Scientist: The target is ACYPI005005, an animal protein. Where does our nanobody sit on it?

Target sequence: MCKMETETMTFTDMVHDRHKLKQPTKVLLTLSNVLLPKEKITSTPSMLDGLDFETEVDLRIVGCEWIQTAGILLKLPQVAMATGQVLFQRFYYTKSFVRHPMEITAMACTCLASKVEESPRRIRDVINVYHHIRQVLNQKIDYAIGT

Starting nanobody: AVQLQASGGGFVQPGGSLRLSCAASGFILRYAVIGWFRQAPGKEREFVSAIRWGDGSTYYADSVKGRFTISRDNSKNTVYLQMNSLRAEDTATYYCARARNVRVYGKLSEENVRVWGQGTQVTVSS

Predicted starting complex, target first:
Amino acid sequence: MCKMETETMTFTDMVHDRHKLKQPTKVLLTLSNVLLPKEKITSTPSMLDGLDFETEVDLRIVGCEWIQTAGILLKLPQVAMATGQVLFQRFYYTKSFVRHPMEITAMACTCLASKVEESPRRIRDVINVYHHIRQVLNQKIDYAIGT
Amino acid sequence: AVQLQASGGGFVQPGGSLRLSCAASGFILRYAVIGWFRQAPGKEREFVSAIRWGDGSTYYADSVKGRFTISRDNSKNTVYLQMNSLRAEDTATYYCARARNVRVYGKLSEENVRVWGQGTQVTVSS
């Protein structure tokens, strides 16, 4: 795997190429204000299961990033990606990240959003795209070159 | 309270093996990234290895790749670092560390460490 000399530039080039060229209209990715009232953050189902606040915030961000990346790779319209992100955020208002793994939920939200927005994708294609995202991230982490 | 307790350090001859343990408590492990750093006298602390608990993905510094193996045991909430083919330059204090966020997919930098364990000394000499 080819990795540029600076980790930031290498990841930036690969991530920016996807985001820069195919970046949809941004949806609600900020968890500190609009979708989750500040005063209610300490009582989420995930936190009641023992998950710390910082980790839950990170998971909400990562999940929405995965849904956006998957939507770009599946060539979904921006509205389907936005719908998937909203479904993901709403799911975790009432469900726990400890009991419902983030990646499985993100994949389900992508699939459901594609159907809701009348741009269906085959479940196999959705699964394969999510596997590809995970493999790319894991391969960039495995320093096969002298970085 | 969140704790990382490192153990298993000691004295070993060059070419020998040693296994470090990092017992984790006080937090949900599923999404955690836990790793090892080391610091030799007079040098900066450097990244050694990390594991993503949830899927078992592993990461290694170039200087230890092929000689060290990081792993986890779900039943004991413990991360292990198996160190083989030890060299004098592996002599250092080894620190267990938990990443600040879940998006660490490579080398864990010190600025992205949330929790440090106490050090355990590894000495490789004749």
């Amino acid at each position: 795997m080819c990795k540029m000399e600076t980790e930031t530039m290498t990841f930036t080039d690969m991530v920016h190429d996807r985001h820069k060229l195919k970046q949809p209209t941004k949806v609600l990715l900020t968890l500190s204000n609009v979708l989750l009232p500040k005063e209610k953050i300490t009582s989420t189902p995930s936190m009641l299961d023992g998950l710390d606040f910082e980790t839950e915030v990170d998971l909400r961000i990562v999940g929405c990033e995965w849904i956006q990346t998957a939507g770009i790779l599946l060539k979904l319209p921006q509205v389907a990606m936005a719908t998937g992100q909203v479904l993901f955020q709403r799911f975790y208002y009432t469900k726990s990240f400890v009991r419902h793994p983030m990646e499985i939920t993100a994949m389900a939200c992508t699939c459901l959003a594609s159907k809701v927005e009348e741009s269906p994708r085959r479940i196999r294609d959705v699964i394969n795209v999510y596997h590809h995202i995970r493999q790319v991230l894991n391969q960039k982490i495995d320093y096969a070159i002298g970085t | 309270a969140v704790q990382l307790q490192a153990s298993g350090g000691g004295f070993v001859q060059p070419g020998g093996s040693l296994r470090l343990s990092c017992a984790a408590s006080g937090f949900i492990l599923r999404y955690a990234v836990i790793g090892w750093f080391r610091q030799a006298p007079g040098k900066e602390r450097e990244f050694v290895s990390a594991i993503r608990w949830g899927d078992g993905s592993t990461y290694y510094a170039d200087s230890v790749k092929g000689r060290f193996t990081i792993s986890r045991d779900n039943s004991k909430n413990t991360v292990y670092l198996q160190m083989n083919s030890l060299r004098a330059e592996d002599t250092a204090t080894y620190y267990c560390a938990r990443a600040r966020n879940v998006r660490v997919y490579g080398k864990l930098s010190e600025e992205n460490v949330r929790v440090w364990g106490q050090g355990t000394q590894v000495t490789v000499s004749s």

Colleague: On helices and loops that offer an acidic patch (D52, E54, D58) and hydrophobic surface (L51, L59, F97, V98). Numbering is sequential along each chain, not by an antibody scheme. All structures and binding effects here are computed, not measured.

Scientist: Is the first step, Y31→W + D55→Q in the binder, favourable for binding?

Colleague: It is predicted to be neutral, so we keep the starting design. Binder Y31 hydrogen-bonds to the backbone of target F97 and M102. Tryptophan, lacking the hydroxyl, trades those bonds for packing against target L51 and V98. Binder Q55 gives up a salt bridge to target R134, and the pose shifts.

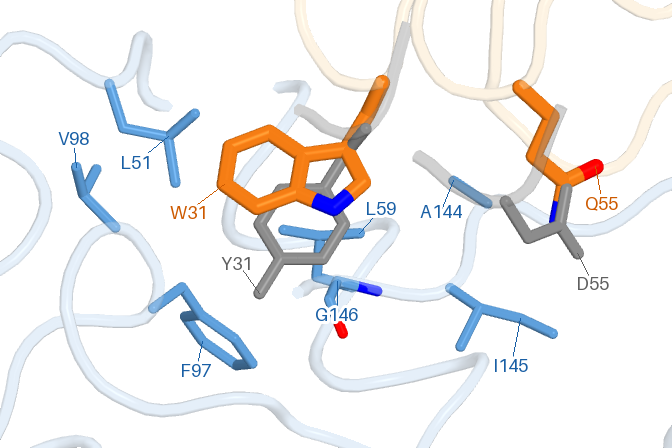
Y31→W + D55→Q, with old side chains gray, new ones orange and target residues blue, including L51, L59, F97 and V98. These views use one predicted model apiece and draw its polar contacts as dashes; the text counts only contacts that most of the models share.

Scientist: Which way does R98→Y + G106→A shift affinity?

Colleague: Sharply downward, in the prediction. Binder R98 pairs with target D52, while G106 only grazes target I141. The variant cannot be placed reliably, so blaming the lost charge is only an inference.

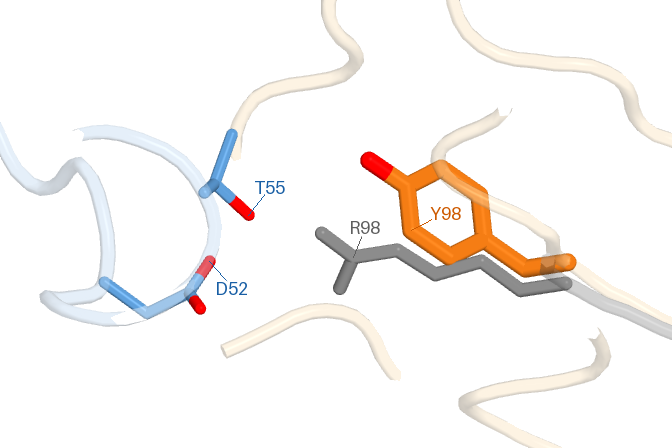
R98→Y beside target D52 and T55.

Scientist: Would V102→I improve on the best design so far?

Colleague: No, it is predicted to be a lateral move. Isoleucine keeps valine's packing on target D58 and L59, reaches V62 and makes a backbone hydrogen bond to D58. The extra carbon seems to fit without benefit, so valine stays.

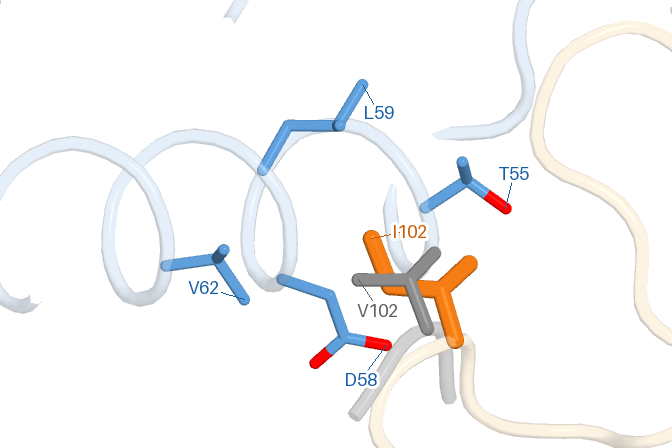
V102→I beside target D58, L59 and V62.

Scientist: Is Y31→W + V102→Q deleterious?

Colleague: Yes, modelled binding weakens. Binder W31 again loses tyrosine's hydrogen bonds and the pose shifts. Glutamine makes a backbone hydrogen bond to target D58 but loses valine's packing. A polar side chain may suit that spot poorly, though it is not tested alone.

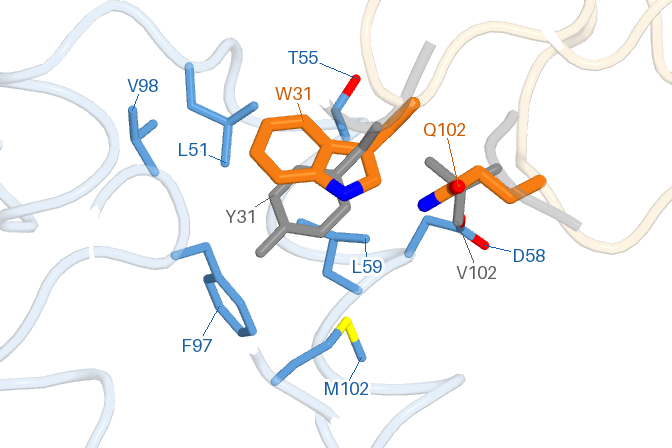
Y31→W + V102→Q beside target D58, L59 and F97.

Scientist: Is N101→K + K107→Y favourable?

Colleague: It is computed to be neutral and is not kept. Binder N101 rests against target D58, which lysine hardly touches despite its complementary charge. Tyrosine brushes target I145, where K107 had no lasting contact, and binder R103 loses its salt bridge to target D58.

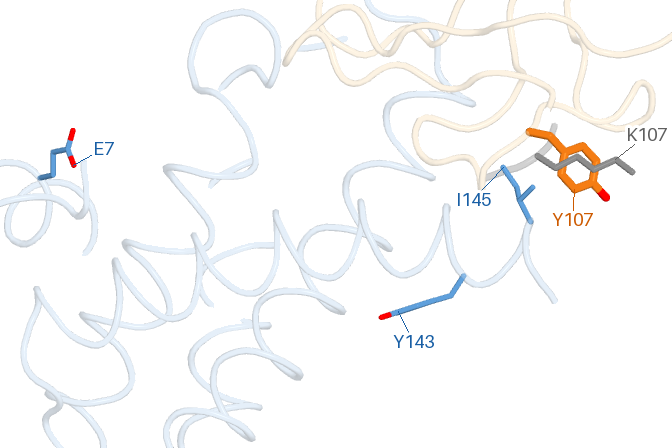
K107→Y beside target E7, Y143 and I145.

Scientist: In which direction does R52→Q move affinity?

Colleague: Upward; affinity is expected to rise, and this becomes the best design so far. Neither side chain holds a steady target contact, and binder R103 loses its bridge to target D58, so the contacts do not explain the gain.

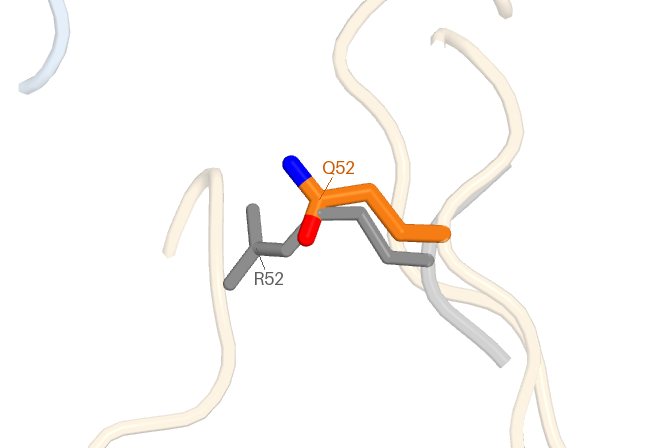
R52→Q, with no target residue close enough to draw.

Scientist: Would adding R98→H be an improvement?

Colleague: No, a large predicted setback. Arginine forms a salt bridge with target D52 and a hydrogen bond to T55. Histidine, shorter and mostly uncharged, makes neither, and the pose shifts. This lone change suggests that reach and positive charge matter here.

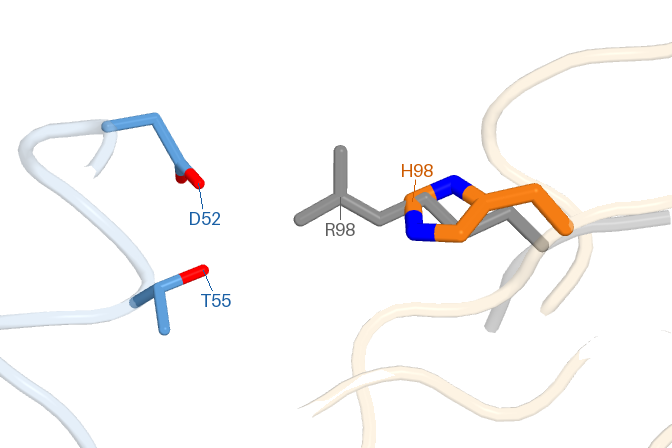
R98→H beside target D52 and T55.

Scientist: Does R114→Y harm binding?

Colleague: Yes, severely, by the prediction. Tyrosine keeps the hydrogen bond to target T55 but loses arginine's salt bridges to D52 and E54. Binder R100 gains a bridge to target D58, apparently too little to compensate.

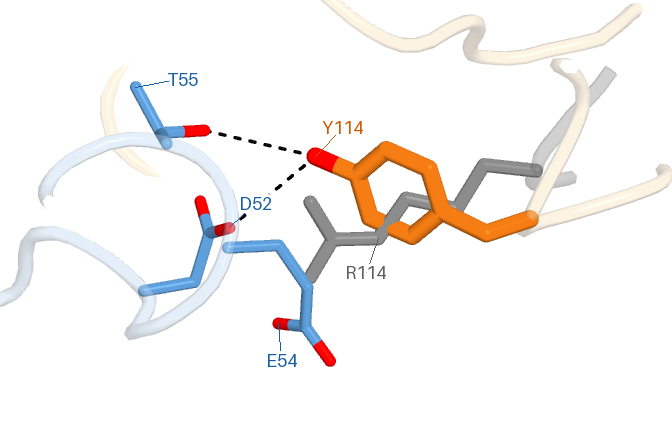
R114→Y beside target D52, E54 and T55.

Scientist: Is R30→Q + Y105→W a favourable step?

Colleague: Yes, it is predicted to be favourable, and both changes carry forward. Binder R30 hydrogen-bonds to the backbone of target V98, whereas glutamine bonds to that of F97 and packs against V98. The larger tryptophan reaches target L137, where tyrosine only skimmed V62. Either change could be responsible.

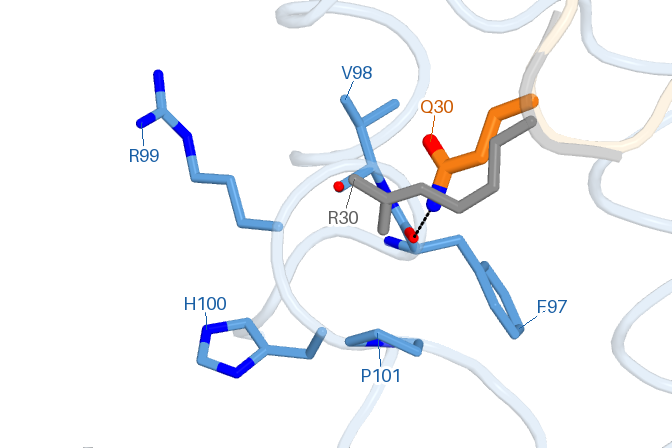
R30→Q beside target F97, V98 and H100.

Scientist: Where does Y31→I send affinity?

Colleague: Far downward, as modelled, with no dependable pose. Tyrosine packs against target L59 and F97 while bonding to the backbone of F97 and M102. Isoleucine has neither ring nor hydroxyl. Since tryptophan is tolerated in one pairing, the missing ring may matter more.

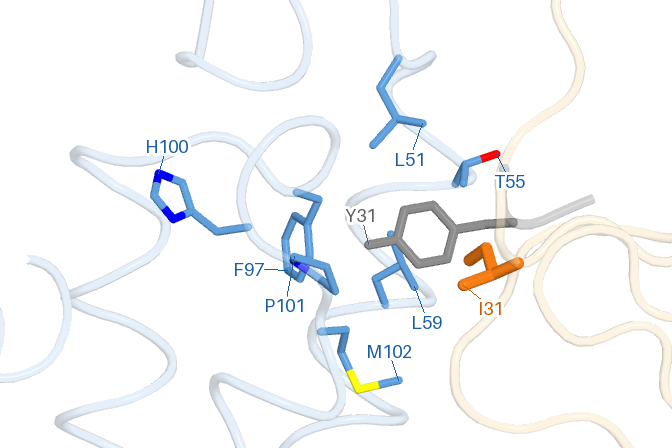
Y31→I laid onto the earlier design's pose, beside target L59, F97 and M102.

Scientist: Would switching to W105→F improve our binder?

Colleague: No, it is a predicted setback. The smaller ring loses the packing on target L137 and only brushes D58. Binder R100 also loses a salt bridge to target E54, which may contribute.

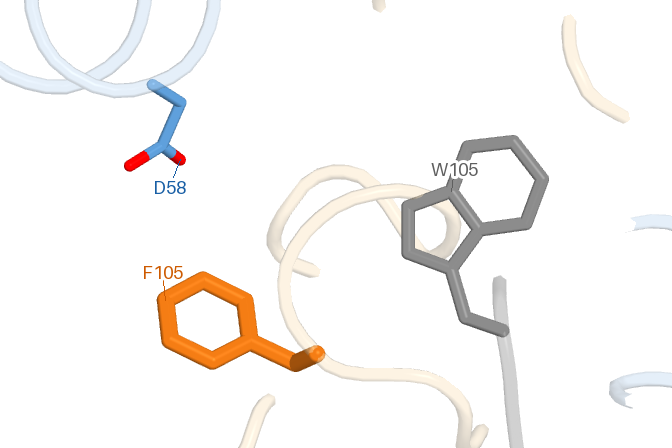
W105→F beside target D58, with the old binder laid onto the new pose.

Scientist: Is V102→W + W105→D deleterious?

Colleague: Yes, predicted binding falls greatly. Binder W102 packs against target L59, V62 and M102 but loses valine's backbone bond and packing with D58. Aspartate scarcely meets target L137, and a charge is a poor partner for leucine. Bulk, charge or both could be at fault.

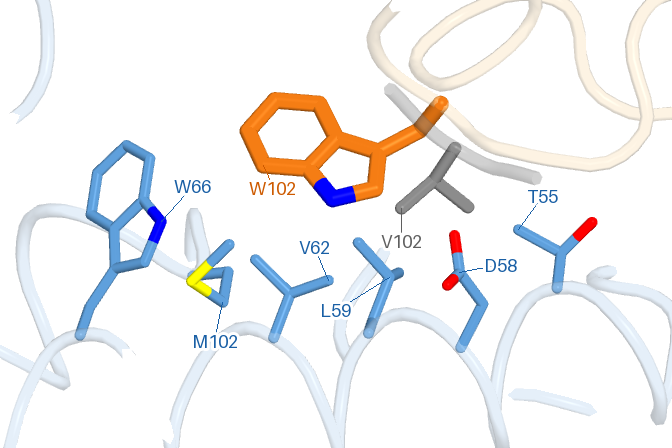
V102→W beside target D58, L59, V62 and M102.

Scientist: Does I28→H + Y59→D favour binding?

Colleague: No, it is computed to be strongly unfavourable. Histidine keeps isoleucine's contact with target G50 but exchanges L51 for V98. Aspartate loses tyrosine's packing on target I141 and I145. Both give up hydrophobic contacts, which may explain the drop.

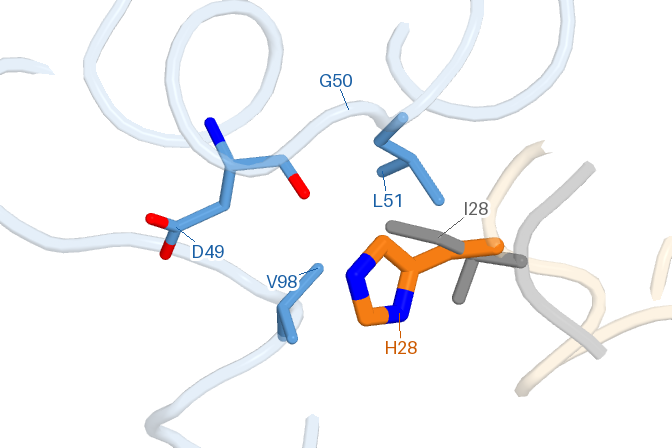
I28→H beside target G50, L51 and V98.

Scientist: Which way does Y59→W + R103→N move affinity?

Colleague: Neither way; predicted affinity is about unchanged, and the pair is dropped. Tryptophan keeps target I141 but loses I145, while asparagine settles against target V62, which arginine only grazed.

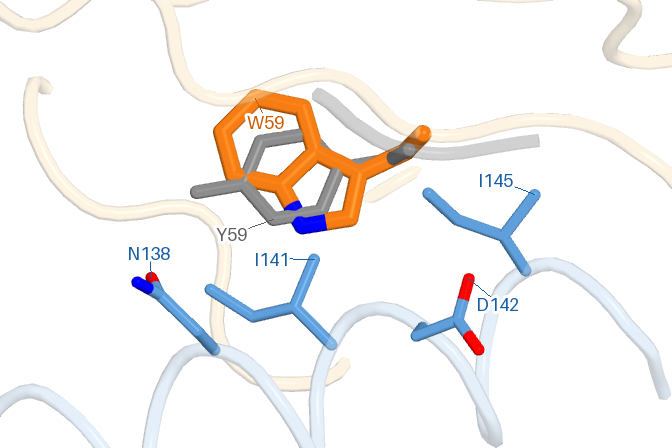
Y59→W beside target N138, I141 and I145.

Scientist: Would W105→Y + N112→Q improve on the best design so far?

Colleague: Yes, it is a predicted improvement, and both are kept. Tyrosine packs against target L137 as tryptophan did, and binder position 112 has no steady contact before or after. Binder V102 gains target V62, while binder Y59 leaves target I141 and I145. These contacts do not single out a cause.

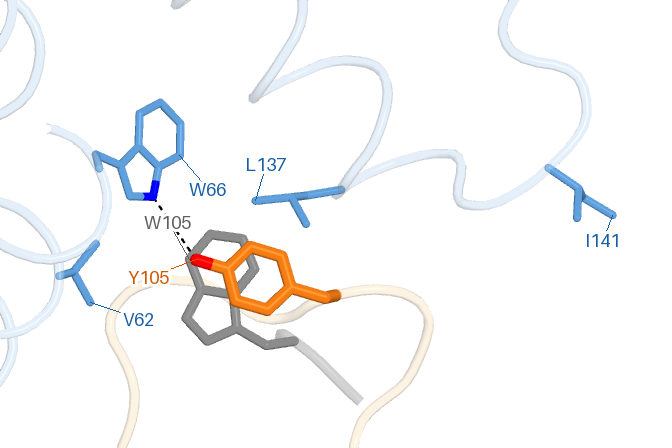
W105→Y beside target V62, W66, L137 and I141.

Scientist: Is L29→F harmful?

Colleague: Yes, it is predicted to be very harmful, and no reliable pose emerges. Binder L29 has no steady target contact, so contacts offer no explanation. The bigger ring might distort the loop carrying binder I28 and Y31.

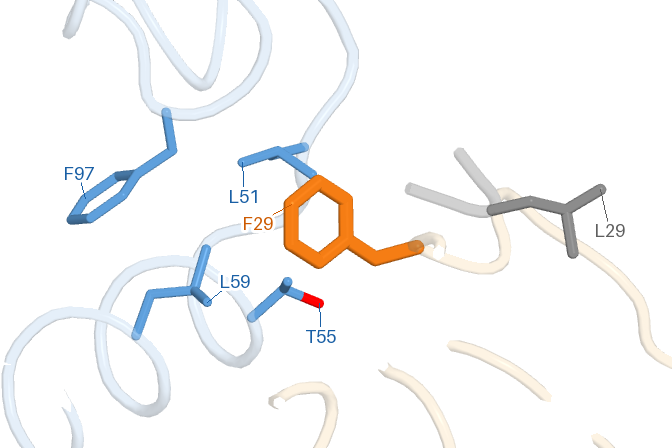
L29→F beside target L51, T55, L59 and F97.

Scientist: Is R98→Y + V104→Y favourable?

Colleague: No, modelled binding is far weaker. Binder Y104 gains packing on target I141 that valine lacked, but Y98 loses arginine's links to target D52 and T55, and the pose shifts. That fits the other replacements of binder R98.

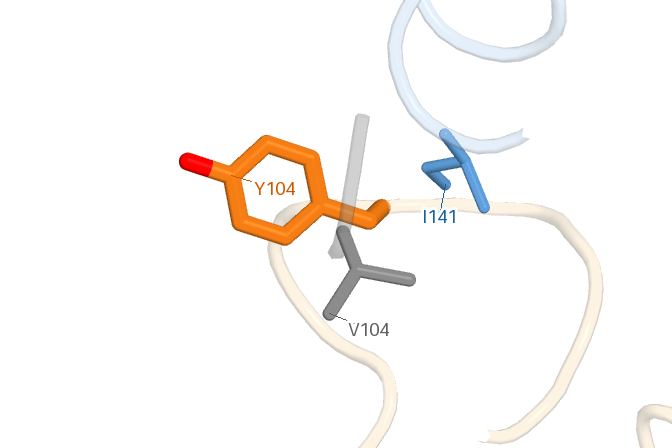
V104→Y beside target I141.

Scientist: How does Q30→N + V102→P shift affinity?

Colleague: It is expected to drop steeply, and the variant has no trustworthy pose. Binder Q30 packs against target V98, which the shorter asparagine may miss. Proline restricts the backbone and lacks an amide hydrogen, so it may break binder V102's backbone bond to target D58. Neither change is isolated.

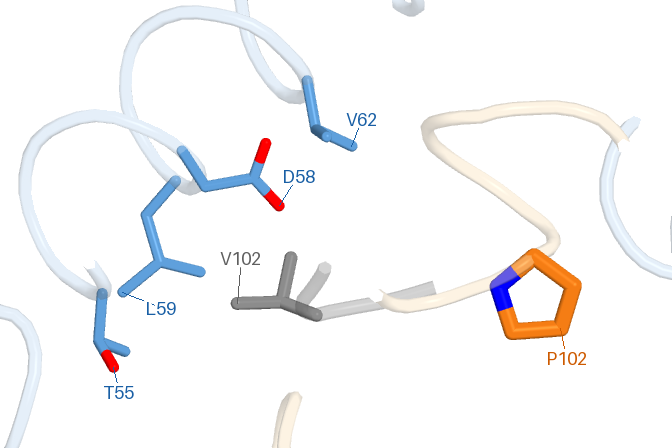
V102→P laid onto the earlier design's pose, beside target D58, L59 and V62.

Scientist: Which design is best overall?

Colleague: The one with R30→Q + R52→Q + N112→Q, with position 105 back at tyrosine. It is predicted to bind far better than the start, with a confidently modelled interface.

Final sequence: AVQLQASGGGFVQPGGSLRLSCAASGFILQYAVIGWFRQAPGKEREFVSAIQWGDGSTYYADSVKGRFTISRDNSKNTVYLQMNSLRAEDTATYYCARARNVRVYGKLSEEQVRVWGQGTQVTVSS

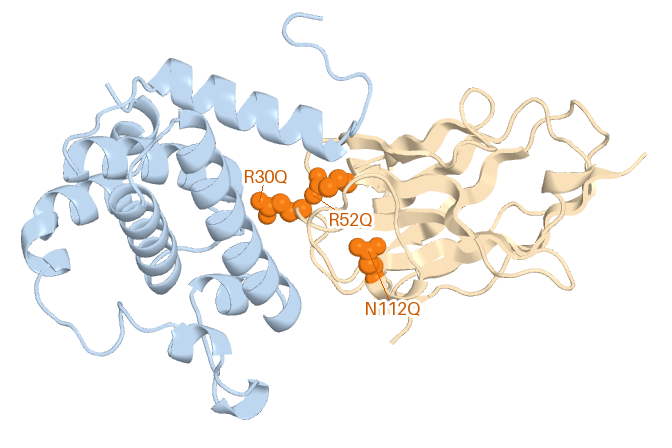
The final complex, with the target pale blue, the binder pale orange and side chains that differ from the start as orange spheres.

Scientist: What does this target want from a binder?

Colleague: The predictions favour arginines at binder positions 98 and 114, facing target D52, E54 and T55. They favour an aromatic at 31, where tyrosine both packs and bonds to the target backbone, and valine or isoleucine at 102, against target D58, L59 and V62. Binder position 105 does well with tyrosine or tryptophan on target L137. Paired changes give weaker support for hydrophobic I28 and an aromatic at 59 in the binder. Its glutamines at 30, 52 and 112 accompany the gains, though only Q52 is tested alone.

The predictions argue against removing either key arginine, or placing isoleucine at binder position 31 or phenylalanine at 29 or 105. Less certainly, they disfavour aspartate at 59 or 105, and glutamine, tryptophan or proline at 102.